Client: A phenylalanine on a strand, with an aspartate beside it, marks this site on a translationally controlled tumor protein homolog from Penicillium. My starting point is a 94-residue minibinder.

Target: MIIYEDIISGDEILSDTFKIKPAADCPILWETDCRKYLKKANEDFELEGANPSAEGGGDDDGGDGEAVMVHDIEDQFRLVWLKTEEGLKPSKDAFKAHLKTYLKKILKKLEETGASAESIAEFKAGAPAAMKKITANYDNYDVLMGQSMDGDAMHVLIDFREDGVTPYATVWKHGFKEVKV

Starting binder: GPEADETLRFEDFTIYFEKTDDPNVATVTVVDEKSGYTVVIEAEYDPETGEIEERVVSKEDKKRASLILRALNRAARNSNEWPILMKILLRMLQ

Co-folded model of the target and the binder:
């Protein structure tokens, strides 16, 4: 089994147990369909009101049996919904600013870890189109991050397939370190 | 419709949640008030795996259903309505 760790934060984000495919128009973006599960976040968990973090947000209290709906990737890797103080995802401008910093950090990590010239060239060639795609599509995304909540690390982007009901995650191929377990 | 177990009104959408005779299955009816078109989704809980699967079951044109659902999803994701939608759905799958 291969675990894909965020090369910046070290957080576990994904594994090869997911059916990962390159995005057809941007192959340095990886996609995987998500499954949804009804989960008791804790057996003591109780969900009484609206939870602004919705699909991944569990309140940790002594509940009876209330459950939450979670994505499989979110649950397996303890991903956290990225929310502002208002309970909304970051603005498009904040997301663009994050991406500029993130792409620089990825390139630096590839160089520092001795990634192949081929891998670095692939990232450099594909990054502008990938950035343009996900920025243009930003209104359709939910935004998650790794367990450590490192704001400079990968944002995991959740959208729906064309059927409107199948969720899928988008991540950066070069944002990972492979760990055999 | 007006006989649903729960109803949520949000922007140009009215969403009806209905339990069925099967406690593992609920229906969600999305009415786009701008167009008057309706999309019906069936949500099914699998008690062996814990998985929830959603499928569009209305007879609407697939392209139109996709447009309506994507517009709803976008609107809900840019507001605080998504948690409310999910909480209501979970109550239907008891």

How do they fit together?

Consultant: The structures are computed, so every effect on binding is a prediction and nothing is measured. The binder's fifth strand pairs with the target's Lys36 and Leu38. Its first helix lies against that phenylalanine, Phe160, and nearby acidic residues, while its second covers the target's Met69. Each variant is compared with the template, the best design so far.

Client: Is p.Arg77Val/p.Ser79Thr predicted to improve on the template?

Consultant: No, it is a large step backward. The binder's Arg77 forms salt bridges with the target's Asp142 and Asp159, hydrogen-bonds to backbone and rests on Phe160. Valine keeps only a contact with Asp142. Binder position 79 hardly participates, so losing the long polar side chain is the likelier cause.

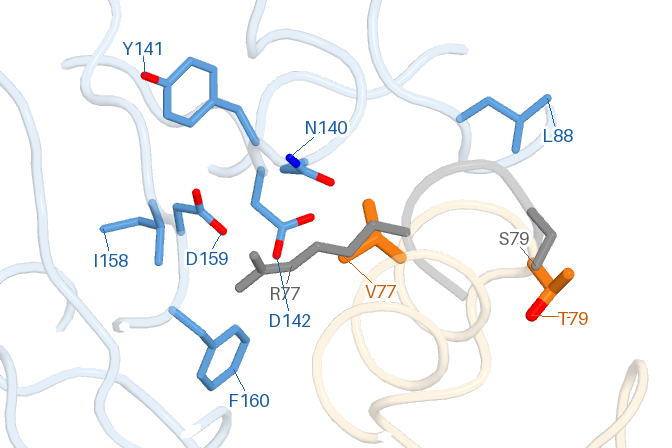
The p.Arg77Val/p.Ser79Thr changes near Asp142, Asp159 and Phe160, with old side chains gray, new ones orange and target residues blue. The close-ups each come from a single predicted structure, whose polar contacts are dashed; some don't hold up in repeat predictions, and the text doesn't count them.

Client: For predicted binding, is p.Val56Phe/p.Leu89Tyr an upgrade or a downgrade?

Consultant: A severe downgrade, with no reliable placement on the target. The binder's Val56 grazes the target's Val165, and its Leu89 sits against Met69. Either larger ring might crowd its surroundings, but the uncertain structure cannot show that.

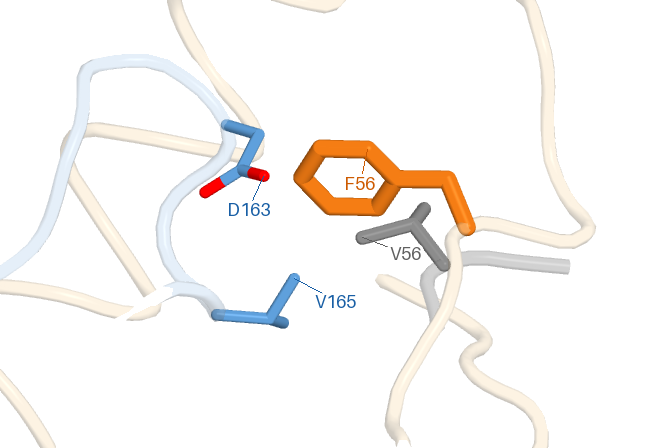
The p.Val56Phe change near the target's Asp163 and Val165.

Client: Does p.Leu67Glu improve modelled binding, or is it a liability?

Consultant: It improves it, and this becomes the template. Neither side chain, on the binder's first helix, makes lasting contact with the target, so the contacts leave the gain unexplained.

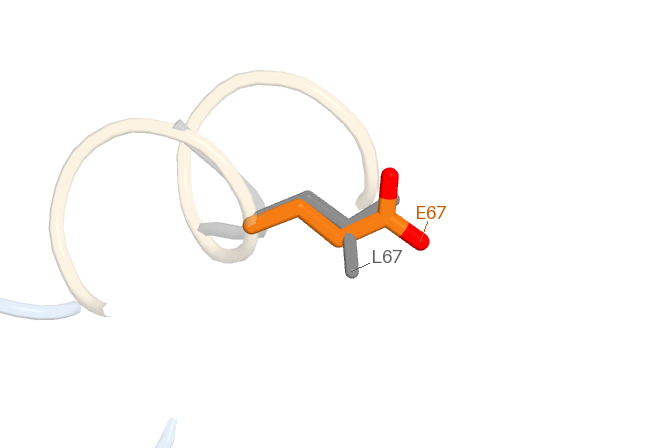
The p.Leu67Glu change, with no target residue close enough to draw.

Client: How would p.Arg70Glu/p.Asn73Gln alter the interaction?

Consultant: It is predicted to weaken it greatly, leaving the binder's position uncertain. In the template, the binder's Arg70 pairs with the target's Asp159 and bonds to the Phe160 backbone, while its Asn73 touches Phe160 and bonds to the Gly164 backbone. Glutamate plausibly repels Asp159, though glutamine may contribute.

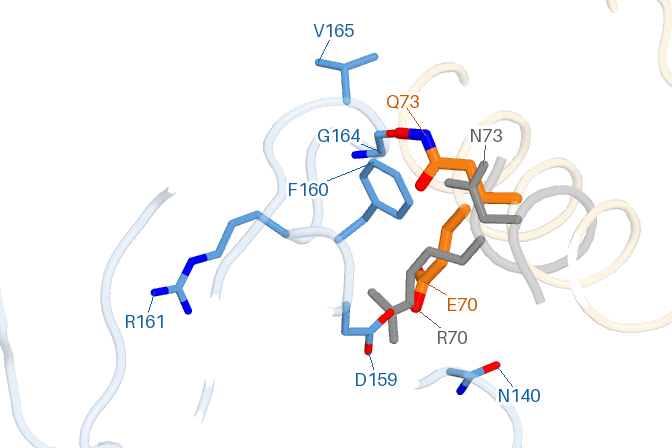
The p.Arg70Glu/p.Asn73Gln changes beside the target's Asp159, Phe160 and Gly164.

Client: Would p.Tyr45Trp/p.Arg55Glu be an improvement?

Consultant: No, the prediction is much worse. Tryptophan lies against the target's Leu38 as tyrosine does. The binder's Arg55 only brushes the target's Val165, and glutamate loses that touch. The binder's Glu51 also stops packing against the target's Arg35. These small shifts hardly explain such a drop.

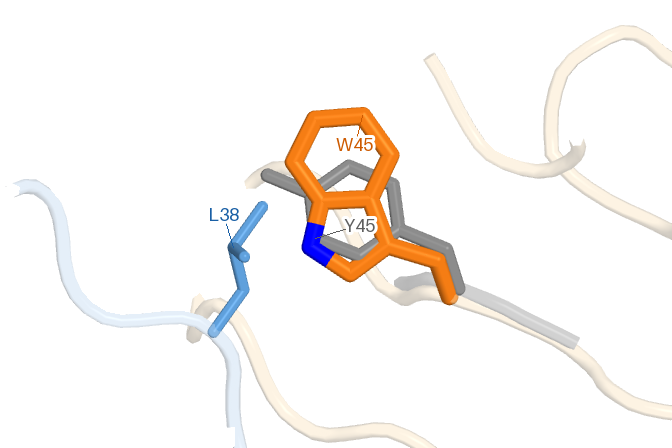
The p.Tyr45Trp change against the target's Leu38.

Client: Is p.Glu51Asp/p.Glu54Arg/p.Pro83Asp an upgrade or a downgrade?

Consultant: A large predicted downgrade. The binder's Glu54 forms a salt bridge with the target's Lys36. Arginine puts positive charge there instead, a likely cost despite a new bond to the target's Val165 backbone. Binder Asp51 still pairs with the target's Arg35, and position 83 is peripheral. The binder's Arg77 and Asn78 also lose hydrogen bonds.

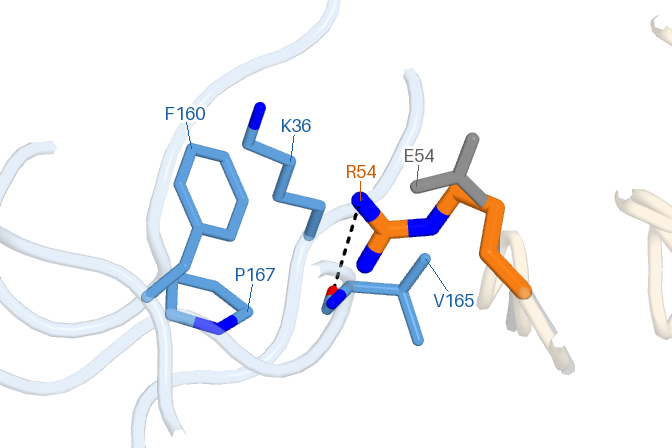
The p.Glu54Arg change near the target's Lys36 and Val165.

Client: Does p.Glu54Ser/p.Ser66Gly/p.Met86Glu help binding, or is it a liability?

Consultant: It is predicted to help, and all three changes enter the template. Binder Ser54 gives up the salt bridge to the target's Lys36, but Glu86 takes it over from the second helix, still touching the target's Met69 as methionine does. Binder Gly66 loses a bond to the target's Glu162 backbone, and Arg77 loses its Asp159 pairing. The relocated bridge may drive the gain, but no change is isolated.

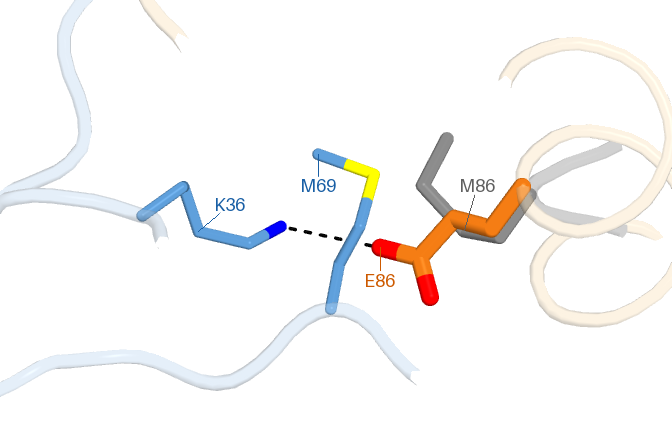
The p.Met86Glu change beside the target's Lys36 and Met69.

Client: What would p.Gly66Pro/p.Asn78Leu/p.Asn80Glu do to the interaction?

Consultant: It is expected to weaken it. All three binder positions barely reach the target beforehand. Proline now meets the target's Glu162 and glutamate its Leu88, while leucine stays marginal. However, the binder's Arg70 loses its bond to the target's Phe160 backbone, perhaps because proline disturbs the first helix.

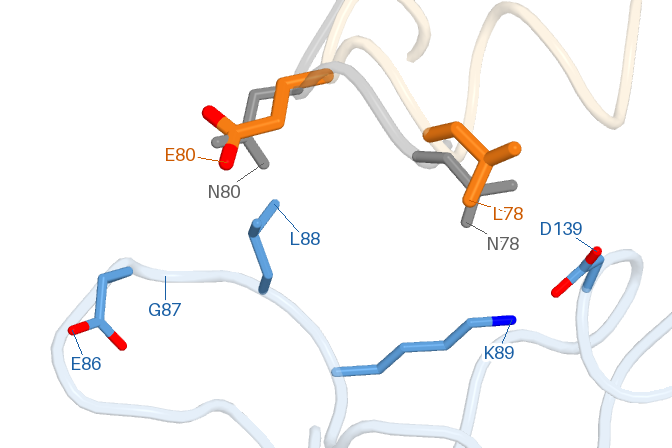
The p.Asn78Leu/p.Asn80Glu changes near the target's Leu88, Lys89 and Asp139.

Client: Is p.Glu86Tyr predicted to beat the template?

Consultant: No, it is a step backward. Tyrosine still touches the target's Met69 but offers Lys36 a neutral hydrogen bond in place of a salt bridge. The binder's Ile-free second helix also loses the contact between Leu90 and the target's Val68, and its Arg77 leaves Phe160. Both lost charge and added bulk could matter.

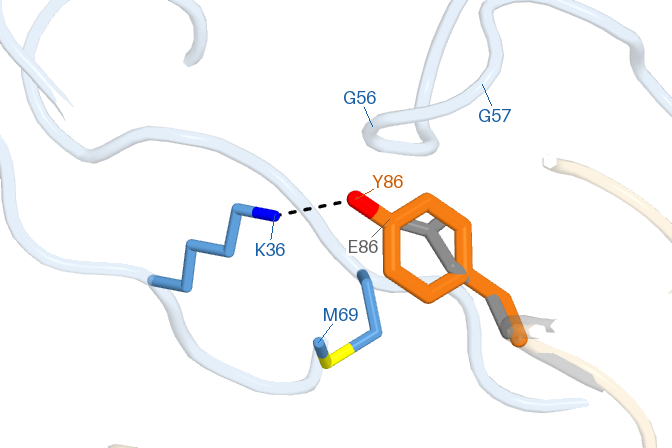
The p.Glu86Tyr change beside the target's Lys36 and Met69.

Client: Is p.Val56Ile/p.Asn78Gln/p.Leu90Ile an upgrade or a downgrade?

Consultant: Neither; it is a predicted sideways move, so the template stays. Binder Ile90 keeps leucine's contacts with the target's Leu38, Val68 and Met69 and adds Ala67. Binder position 56 remains marginal, and Gln78 loses asparagine's faint contacts.

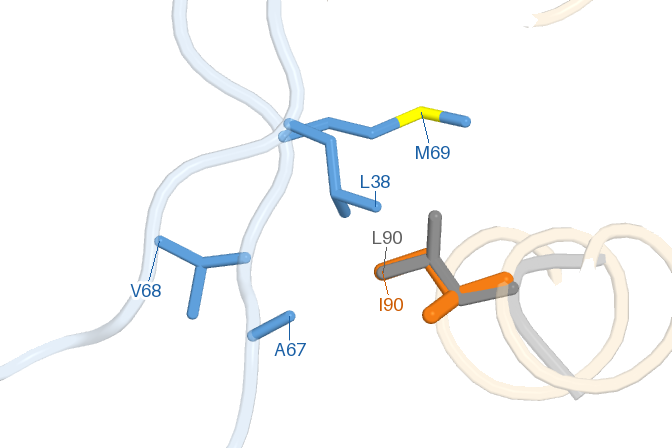
The p.Leu90Ile change among the target's Leu38, Ala67, Val68 and Met69.

Client: Does p.Ser54Asn/p.Glu86Lys improve binding, or is it a liability?

Consultant: It is a predicted liability. Binder Asn54 touches the target's Val165 just as serine does. Binder Lys86 abandons the target's Lys36 and Met69 and only skims Asp60, which suggests that positive charge is unwelcome beside Lys36.

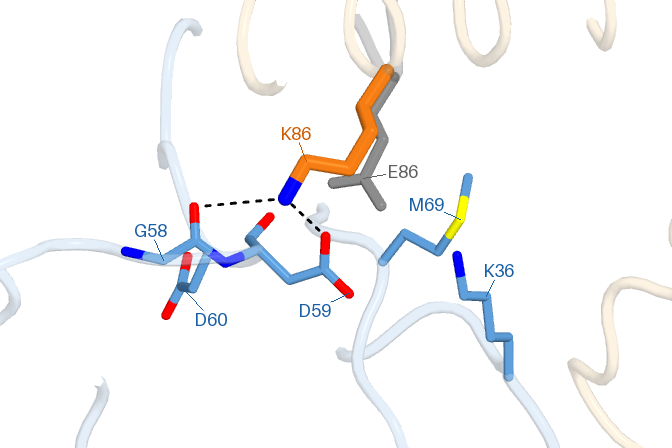
The p.Glu86Lys change near the target's Lys36, Asp60 and Met69.

Client: How would p.Ile52Asp/p.Arg70Glu affect the interaction?

Consultant: It would weaken it sharply in the prediction, with no dependable bound arrangement. The binder's Ile52 pairs backbones with the target's Lys36 and rests on Met69, a greasy setting ill suited to aspartate. Binder Glu70 again replaces the partner of the target's Asp159 with a like charge. Either could be responsible.

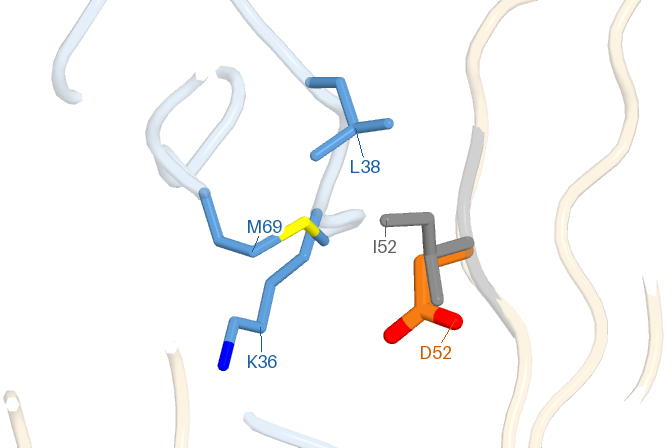
The p.Ile52Asp change near the target's Lys36, Leu38 and Met69.

Client: Is p.Glu51Ala an improvement on the template?

Consultant: No, it is predicted to be roughly equal and is not carried forward. Alanine touches the target's Arg35 without glutamate's salt bridge, but the binder's Glu53 picks up that pairing, probably compensating.

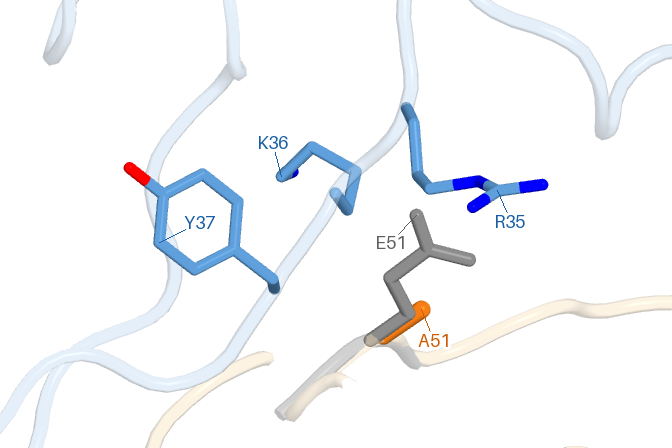
The p.Glu51Ala change beside the target's Arg35 and Tyr37.

Client: Is p.Asn73His/p.Leu90Ile an upgrade or a downgrade?

Consultant: A predicted upgrade, and both changes join the template. Binder His73 stays against the target's Phe160 and trades asparagine's bond to the Gly164 backbone for one to Asp142. Binder Ile90 again adds the target's Ala67, while Arg77 comes off Phe160. Since Ile90 also appears in a neutral variant, histidine may matter more, but it is never tested alone.

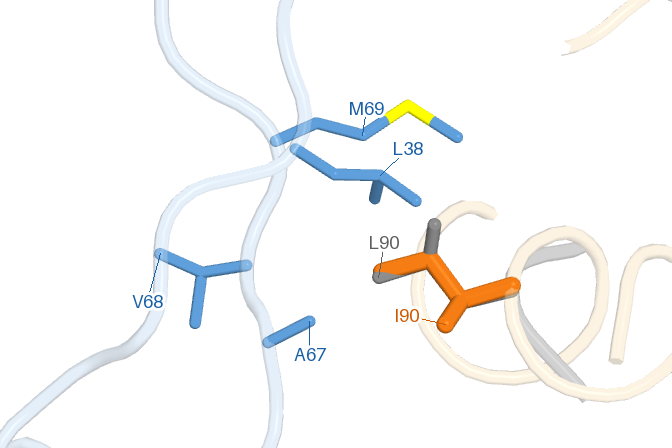
The p.Leu90Ile change against the target's Leu38, Ala67, Val68 and Met69.

Client: Does p.Thr49Val/p.Glu51Lys/p.Leu69Gly aid binding, or is it a liability?

Consultant: It is a liability in the prediction. Binder Lys51 keeps glutamate's packing but brings positive charge next to the target's Arg35. Binder Gly69 largely loses leucine's contact with the target's Gly164 and may loosen the helix. Binder position 49 only grazes the target's Tyr37 either way. Repulsion and lost packing are both plausible causes.

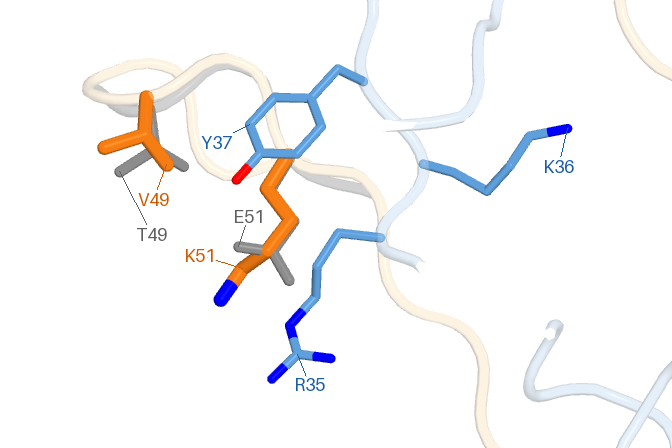
The p.Thr49Val/p.Glu51Lys changes near the target's Arg35 and Tyr37.

Client: How would p.Gly50Ile/p.Arg70Lys/p.Arg77His change the interaction?

Consultant: It likely wouldn't, by prediction, so the template stands. Binder Ile50 keeps the backbone pairing with the target's Leu38 and adds contact with Tyr37. Binder Lys70 preserves arginine's links to the target's Asp159 and Phe160. Binder His77 swaps a salt bridge to the target's Asp142 for a hydrogen bond, touches Trp81 and avoids the like charge of Lys89. Unlike valine, it keeps a polar link to Asp142, which may explain the tolerance.

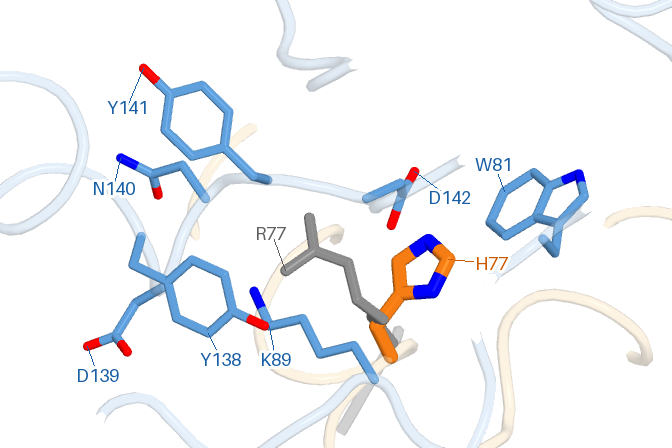
The p.Arg77His change near the target's Trp81, Lys89 and Asp142.

Client: Is p.Glu86Asp/p.Ile90Phe predicted to be an improvement?

Consultant: No, it is a step backward. Binder Asp86 retains the salt bridge to the target's Lys36 and the contact with Met69. Binder Phe90 keeps the target's Leu38 and Ala67 but loses Val68 and Met69, and His73 switches from Asp142 to the Gly164 backbone. The ring may fit poorly, though the shorter acid could share the blame.

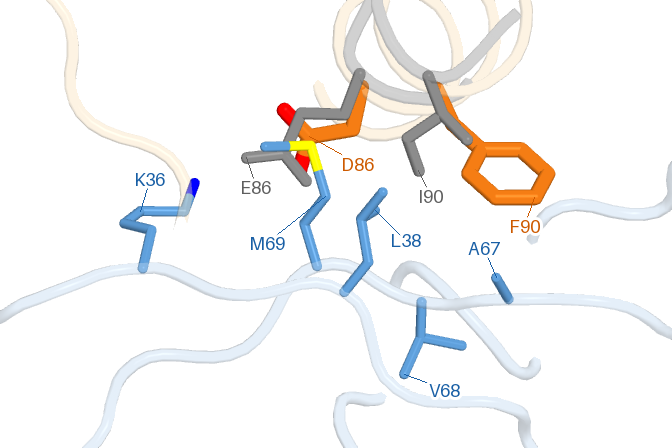
The p.Glu86Asp/p.Ile90Phe changes near the target's Lys36, Leu38, Val68 and Met69.

Client: Which design comes out best overall?

Consultant: The one carrying p.Glu54Ser/p.Ser66Gly/p.Leu67Glu/p.Asn73His/p.Met86Glu/p.Leu90Ile. Its predicted binding is far better than the starting design's, and its interface is modelled with confidence.

Final binder: GPEADETLRFEDFTIYFEKTDDPNVATVTVVDEKSGYTVVIEAEYDPETGEIESRVVSKEDKKRAGEILRALHRAARNSNEWPILEKILIRMLQ

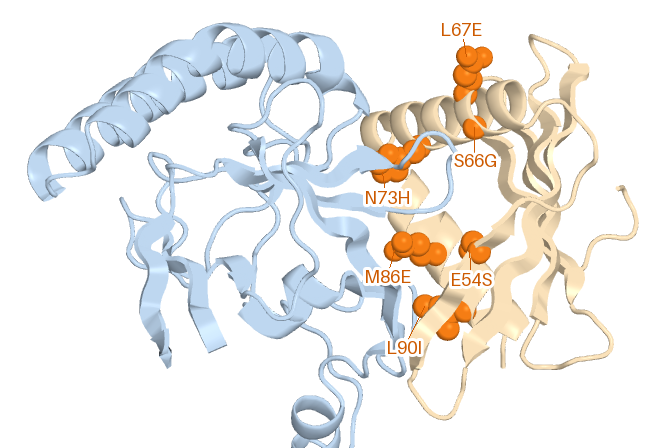
The final complex, with the target pale blue, the binder pale orange and side chains that differ from the start as orange spheres.

Client: So what does this target want from a binder?

Consultant: The predictions favor backbone pairing from binder positions 50 and 52 to the target's Leu38 and Lys36. Around the target's Leu38 and Met69, they favor aliphatic side chains at binder positions 52, 89 and 90, with Tyr45 alongside. Glutamate at binder position 86 serves both Lys36 and Met69.

On the acidic side, they favor arginine or lysine at binder position 70 for the target's Asp159, and histidine at 73 and arginine or histidine at 77 for Asp142. The binder's His73 and Trp82 cover the target's Phe160, and its Arg74 bonds to Asn140. Glutamate at binder position 67 helps without an evident contact.

Although most changes are seen only in combination, the predictions argue against acids at binder positions 52 and 70, positive charges facing the target's Arg35 or Lys36, valine at binder position 77, and aromatic rings at 86, 89 or 90.